# Redesigning a minibinder for a Staphylococcus fructose transporter

The target is the Staphylococcus PTS system fructose-specific transporter subunit IIABC.

Target sequence, possibly a single domain: MRVTELLTKDTIAMDLMANDKNGVIDELVNQLDKAGKLSDVASFKEAIHNRESQSTTGIGEGIAIPHAKVAAVKSPAIAFGKSKAGVDYQSLDMQPAHLFFMIAAPRRWRPNTSRCFS

Starting minibinder: QSKEEKKEKKEIVKAVNELTKKAEEGLEKIKKLIKKIDDSGDSEFLEDVIDELIESLREAYKELAKSKNYKKDLKEFKEFLKAFVEFLDNLQ

Predicted structure:
């Protein structure tokens, strides 16, 4: 994976504009799409929502980790976002989420060959 | 010109390395949180993607330091890392 693809300003939103859970998901999905990581934006967004509907990824301490492993993802990627005000993400500790790590991977992705020090 | 530029490059690279180390520490905290709240087998793939990000951060300064616009690229990466570490500091 090229370093310059992971470390552009377009892969990290420093100040999310959204005030609700759906809006945060939309912004983060758009970041991944702008980075060229998605072959089907609508399908990926649906996968995120389906995962969230099973149990929140708002793991507490101001963090949420929305994620999906689906064919609509071209290569593994993370979108980072910060909400200064915080967003109700139905988190496990009943606190707003401020830091978001949207983690995307292709359906059959396995990180078996790139590991250093193994 | 080259003497002062080499000194400035060394200072920027040092600052980038220190910030990268702090960013890695924050990402390791997130991996621990994921591991603690594993409820469907998702934690392995999540941790693996975070490990790929950590490795990419470690390699970033090496690649940017060799670019034609290395001074600008390293400075921009430093500013990104400062903001990223500031965000991660909210994790406690």
């Amino acid at each position: 994976m090229r370093v310059t693809e992971l470390l552009t300003k377009d892969t990290i939103a420093m100040d999310l504009m959204a005030n609700d859970k759906n809006g945060v998901i939309d912004e983060l999905v758009n970041q991944l799409d702008k980075a060229g990581k998605l072959s089907d934006v609508a399908s990926f967004k649906e996968a995120i929502h389906n995962r969230e509907s099973q149990s929140t990824t708002g793991i507490g301490e101001g963090i949420a980790i929305p994620h999906a492993k689906v064919a609509a993802v071209k290569s593994p990627a993370i979108a980072f976002g910060k909400s200064k005000a915080g967003v109700d993400y139905q988190s496990l500790d009943m606190q707003p989420a401020h830091l978001f790590f949207m983690i995307a991977a292709p359906r059959r992705w396995r990180p078996n060959t790139s590991r250093c020090f193994s | 010109q080259s003497k002062e530029e080499k000194k400035e490059k060394k200072e920027i690279v040092k600052a980038v390395n220190e910030l990268t180390k702090k960013a890695e520490e924050g990402l390791e905290k997130i991996k621990k949180l994921i591991k603690k709240i594993d409820d469907s087998g998702d934690s392995e793939f999540l941790e693996d993607v975070i490990d790929e990000l950590i490795e990419s951060l470690r390699e970033a300064y090496k690649e940017l330091a060799k670019s034609k616009n290395y001074k600008k690229d390293l400075k921009e990466f430093k500013e990104f890392l400062k903001a990223f570490v500031e965000f991660l500091d909210n994790l406690q």

Every structure and outcome here comes from computation, not from measurement.

## Step 1: Ala83 to Asn, Phe84 to Leu

Q: What happens when Ala83 to Asn and Phe84 to Leu alter the binder's third helix?

A: Predicted affinity increases greatly, and this becomes the working design. Leu84 keeps the contact with target Phe80 and adds target Ile12. Ala83 lay against target Met14, whereas Asn83 only grazes target Lys9 and Ile12. Leucine may fit this hydrophobic patch better than a rigid ring, though neither swap is tested alone.

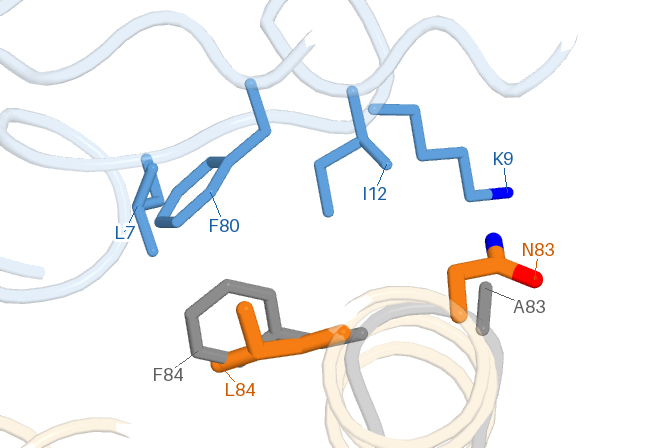
Phe84 to Leu and Ala83 to Asn, with the old binder overlaid on the new pose: old side chains gray, new ones orange, and target Leu7, Lys9, Ile12 and Phe80 blue. Only one of the repeated predictions is pictured each time, with dashes for its possible hydrogen bonds; a bond that most other predictions lack is treated as absent in the text.

## Step 2: Phe80 to Tyr, Phe87 to Ile

Q: How does the binder respond to Phe80 to Tyr and Phe87 to Ile?

A: Predicted affinity increases, so both swaps carry forward. Tyr80 retains target Leu7, Thr8 and Ile12 and also reaches Lys9. The smaller Ile87 gives up target Ile12 and Phe101 but stays against Met14, Phe80 and Leu99, suggesting that this site does not require an aromatic ring.

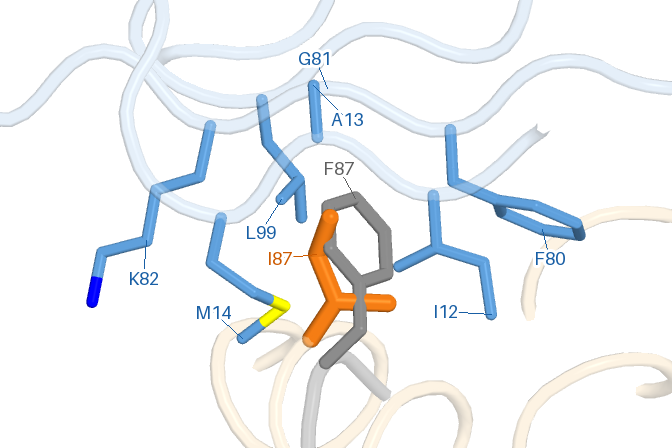
Phe87 to Ile near target Met14, Phe80, Lys82 and Leu99.

## Step 3: Ala60 to Thr, Leu84 to Ala

Q: What comes of pairing Ala60 to Thr with Leu84 to Ala?

A: Predicted affinity decreases, and the pair is dropped. In the second helix, Thr60 turns a faint contact with target Val3 into packing and a hydrogen bond to its backbone. Ala84, however, loses target Phe80 and scarcely reaches Ile12. The lost hydrophobic bulk probably outweighs the new bond.

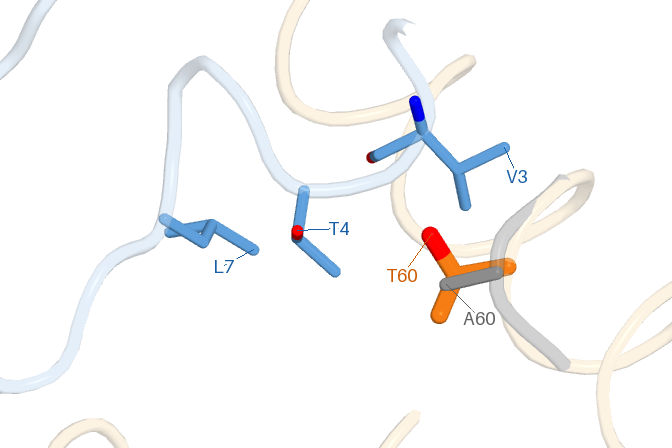
Ala60 to Thr beside target Val3, Thr4 and Leu7.

## Step 4: Lys36 to His, Ile37 to Asn

Q: What do Lys36 to His and Ile37 to Asn do where the first helix ends?

A: Predicted affinity holds about level, and the working design stays. His36 loses lysine's salt bridge to target Glu61 and its contact with Ile59. Binder residue 37 moves from target Ile65 and His67 to Ile59. Gains elsewhere, including a hydrogen bond from binder Ser40 to target Arg51, may compensate.

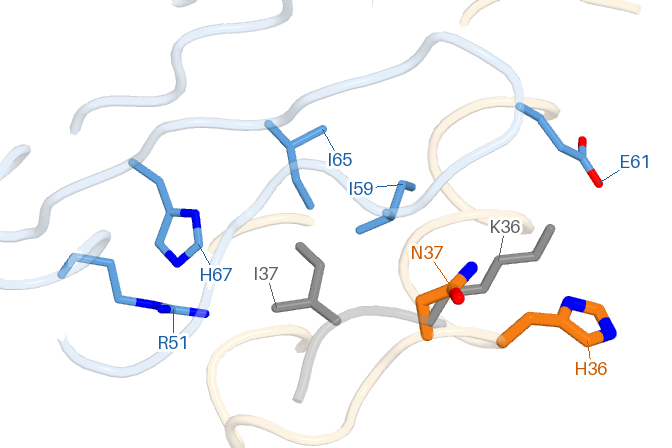
Lys36 to His and Ile37 to Asn near target Ile59, Glu61, Ile65 and His67.

## Step 5: Ile34 to Trp, Asn83 to Val

Q: How do Ile34 to Trp and Asn83 to Val fare?

A: They decrease predicted affinity and are discarded. Trp34, in the first helix, presses on target Ile65, which isoleucine only brushed, while Val83 meets target Ile12 as asparagine did. The binder shifts, perhaps to accommodate the bulky ring, and its Leu33 loses target Ile59 and Ile63.

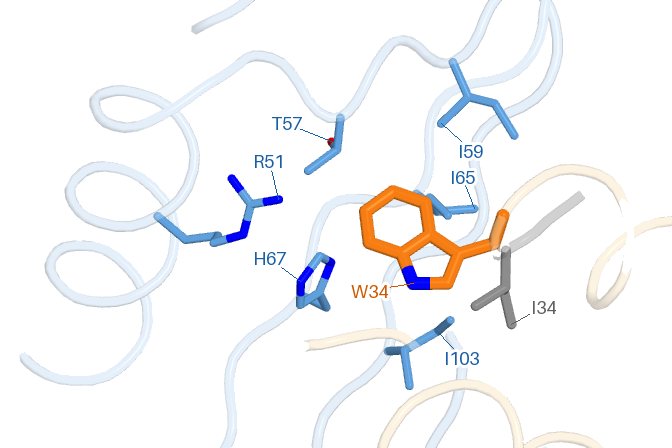
Ile34 to Trp among target Ile59, Ile65, His67 and Ile103.

## Step 6: Val49 to Arg, Tyr80 to Arg

Q: What follows from Val49 to Arg and Tyr80 to Arg?

A: Predicted affinity decreases sharply, and neither swap is kept. Val49, in the second helix, sat among target Pro76, Ala77, Ile78, Ile103 and Trp109, while Tyr80 covered the target loop around Leu7. The variant cannot be placed reliably, so its contacts are unknown. Forcing a long, charged side chain into valine's hydrophobic site is a plausible cause.

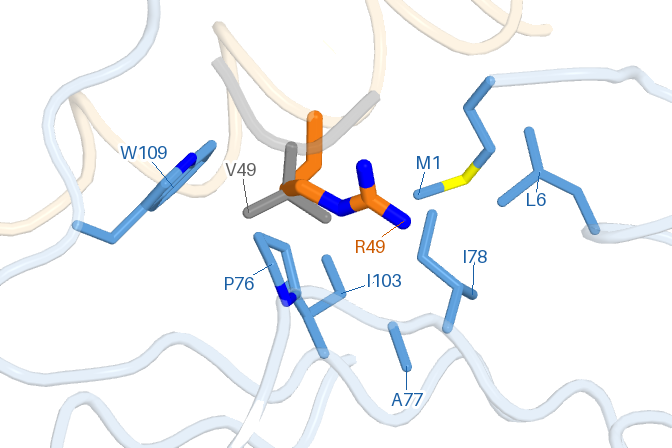
Val49 to Arg with target Pro76, Ile78, Ile103 and Trp109.

## Step 7: Tyr80 to Met, Asn83 to Glu

Q: Where do Tyr80 to Met and Asn83 to Glu lead?

A: Predicted affinity is essentially unchanged, so the working design stands. Met80 keeps target Leu7, Thr8 and Lys9 but loses Ile12, and binder residue 83 trades target Ile12 for Met14. A flexible nonpolar chain seems able to stand in for tyrosine.

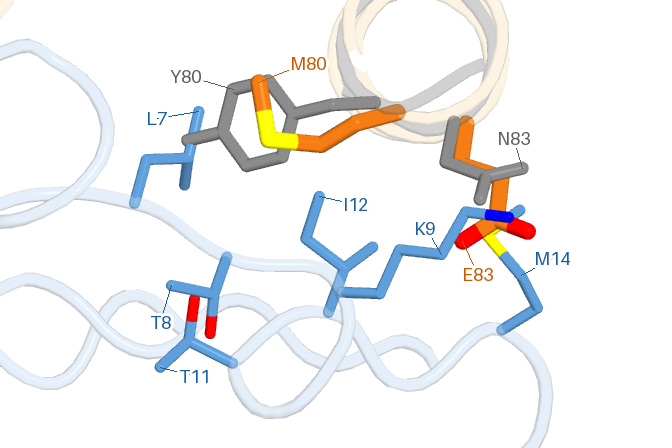
Tyr80 to Met and Asn83 to Glu near target Leu7, Lys9, Ile12 and Met14.

## Step 8: Leu33 to Asn, Tyr80 to Phe

Q: What is the effect of Leu33 to Asn with Tyr80 to Phe?

A: A large decrease in predicted affinity rules the pair out. Asn33 keeps target Ile59 but loses Ile63, and binder Phe80 exchanges target Lys9 for Val3. A polar amide against isoleucine may be costly, as may removing tyrosine's hydroxyl, but this step cannot separate the two.

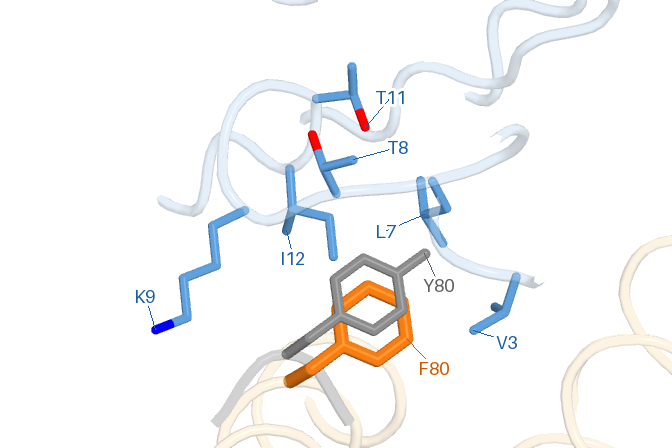
Tyr80 to Phe beside target Val3, Leu7, Lys9 and Ile12.

## Step 9: Asp48 to Leu, Tyr80 to His

Q: How do Asp48 to Leu and Tyr80 to His play out?

A: Predicted affinity hardly moves, and the swaps are set aside. Leu48, in the second helix, rests on target Trp109 and Pro111, just as aspartate did. His80 holds target Leu7, Thr8 and Lys9 while letting go of Ile12, so both positions cover much the same surface as before.

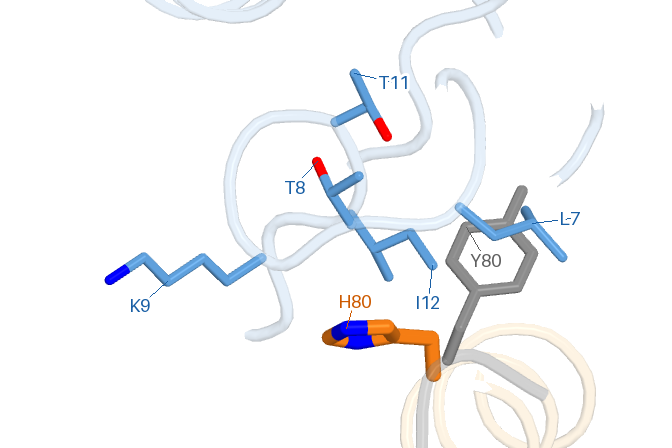
Tyr80 to His near target Leu7, Thr8, Lys9 and Ile12.

## Step 10: Ile34 to Lys, Leu46 to Gln

Q: What happens with Ile34 to Lys and Leu46 to Gln?

A: Predicted affinity decreases steeply, leaving the working design in place. Leu46 lay against target His67 and Ile103, and Ile34 skimmed target Ile65 and Ile103. No dependable arrangement emerges for the variant. Both swaps bring polar groups to a largely hydrophobic area, where shedding their water would probably be costly.

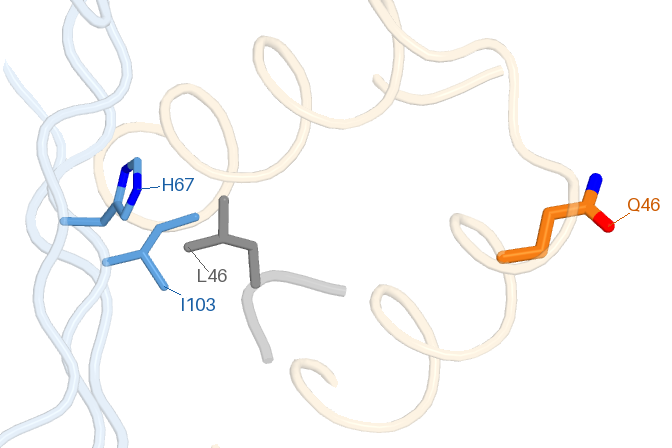
Leu46 to Gln, overlaid on the earlier design's pose, with target His67 and Ile103.

## Step 11: Leu33 to Ala, Glu86 to Thr

Q: What results from Leu33 to Ala and Glu86 to Thr?

A: Predicted affinity stays about the same, and neither is adopted. Leu33 lay against target Ile59 and Ile63, whereas Ala33 only brushes Ile59 and Ile65. Thr86 preserves the contact with target Met14. Leucine's bulk appears dispensable, so any harm from Asn33 in step 8 more likely reflects polarity.

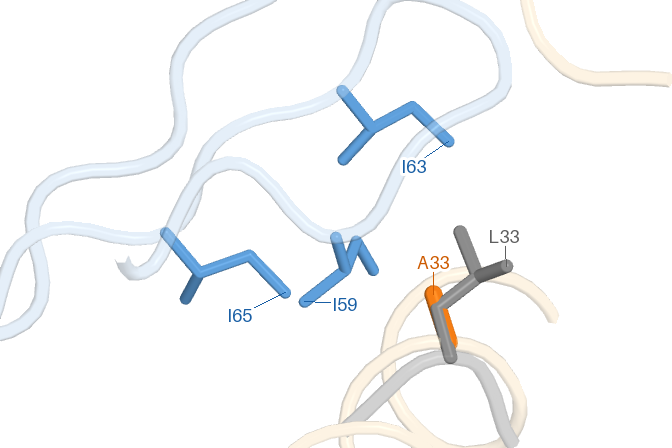
Leu33 to Ala beside target Ile59, Ile63 and Ile65.

## Step 12: Asp48 to Leu, Tyr80 to Leu

Q: What if Asp48 to Leu comes with Tyr80 to Leu?

A: Predicted affinity increases, giving a new working design. Leu48 again keeps target Trp109 and Pro111, and Leu80 keeps target Leu7, Thr8 and Lys9 without Ile12. Elsewhere, the backbone of binder Asp38 gains hydrogen bonds to target Arg51 and Ser55, while binder Asp42 releases target Arg51 and His67.

Only binder position 80 differs from step 9, so leucine outperforms histidine in this setting. Both touch the same residues, but leucine's nonpolar surface may suit target Leu7 better. Leu48's own contribution remains unknown.

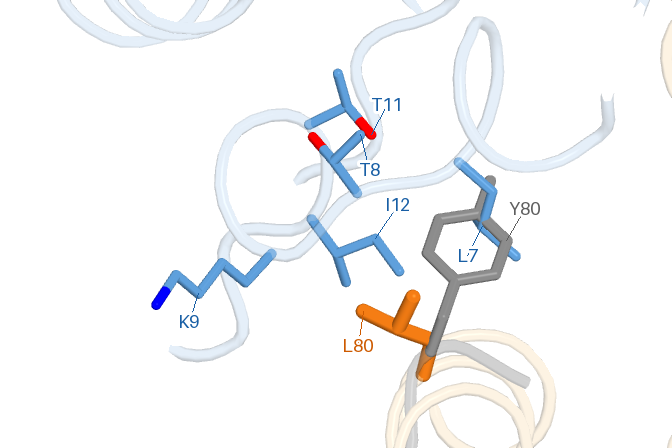
Tyr80 to Leu near target Leu7, Thr8, Lys9 and Ile12.

## Step 13: Ile37 to His, Val49 to Met

Q: How does the design take Ile37 to His and Val49 to Met?

A: Its predicted affinity decreases, so both are dropped. In the binder's loop, residue 37 leaves target Ile65 and His67 for Ile59. Met49 stays in valine's site but exchanges target Ile78 for Ala77. The longer chain may fit less neatly than compact valine.

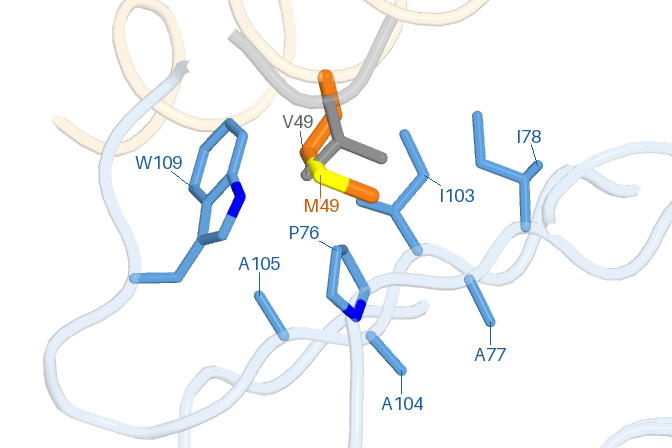
Val49 to Met among target Ala77, Ile78, Ile103 and Trp109.

## Step 14: Leu80 to Lys, Glu86 to Gln

Q: What do Leu80 to Lys and Glu86 to Gln bring?

A: They bring a decrease in predicted affinity and are not kept. Lys80 retains target Leu7 and Thr8 but loses Lys9, while Gln86 still meets target Met14. Repulsion between the binder's new lysine and target Lys9 could contribute.

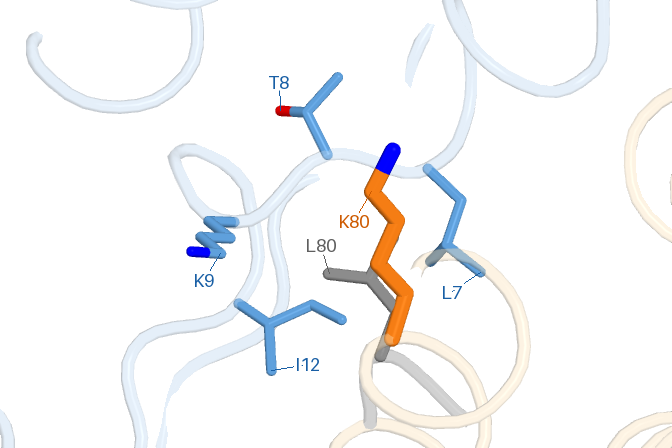
Leu80 to Lys beside target Leu7, Thr8, Lys9 and Ile12.

## Step 15: Ile37 to His, Glu55 to Asn

Q: What if Ile37 to His is paired with Glu55 to Asn?

A: Predicted affinity is roughly steady, and the working design remains. Binder residue 37 again moves from target Ile65 and His67 to Ile59, and Asn55 loses glutamate's contact with target Arg115. Tolerance of His37 here points toward Met49 as the trouble in step 13, without proving it.

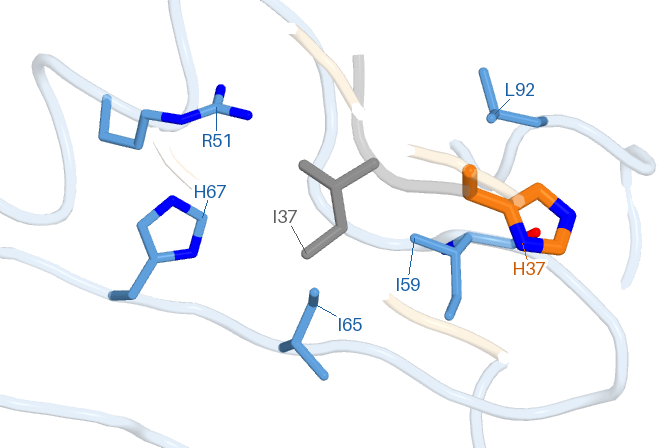
Ile37 to His near target Ile59, Ile65 and His67.

## Step 16: Ile30 to Val, Leu81 to His

Q: How do Ile30 to Val and Leu81 to His turn out?

A: Predicted affinity decreases greatly, and the pair is rejected. Val30 still touches target Phe101, and His81 loses only a glancing contact with target Leu7. These small contact changes do not explain so large a fall.

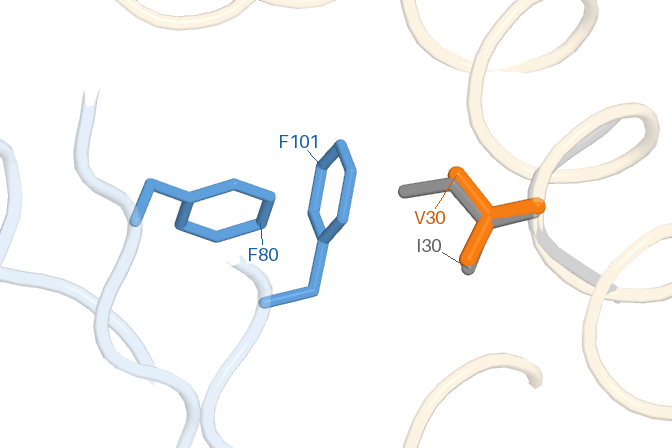
Ile30 to Val beside target Phe80 and Phe101.

## The final design

The best design overall comes from step 12: QSKEEKKEKKEIVKAVNELTKKAEEGLEKIKKLIKKIDDSGDSEFLELVIDELIESLREAYKELAKSKNYKKDLKEFKELLKNLVEILDNLQ

Relative to the start, it carries Asp48 to Leu, Phe80 to Leu, Ala83 to Asn, Phe84 to Leu and Phe87 to Ile. Its predicted affinity is far higher, and its interface is modelled with confidence.

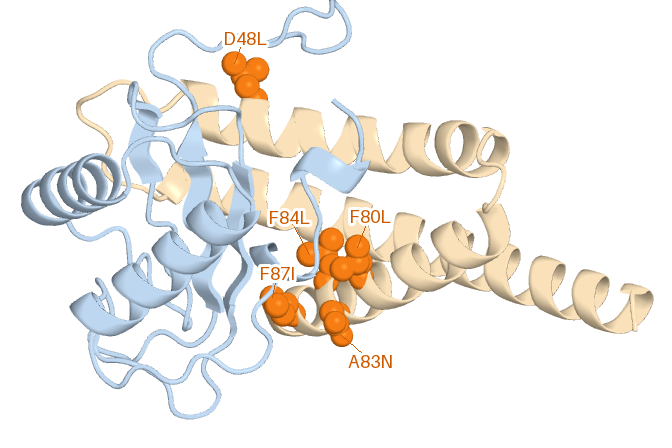
The final complex, with the target pale blue, the binder pale orange and side chains that differ from the start as orange spheres.

## What this target wants

The predictions favor a broad hydrophobic face of mostly medium-sized side chains. Binder Phe45, Leu46, Leu48, Val49, Ile50 and Leu53 cover the region around target Ile78, Ile103 and Trp109. Binder Leu84 and Ile87 meet target Phe80, while binder Ile30, Leu88 and Leu91 meet target Phe101. At binder position 80, facing target Leu7 through Lys9, leucine is preferred, with tyrosine, methionine and histidine workable. Compact valine is favored at 49, whereas 36, 37 and 55 appear more forgiving.

Because the swaps come in pairs, the cautions are inferences. In the binder, the predictions disfavor positive charge at 49 or 80, a longer chain at 49, polar amides at 33 or 46, tryptophan or lysine at 34, and trimming 84 to alanine. They also favor leaving Ile30 and Leu81 in place.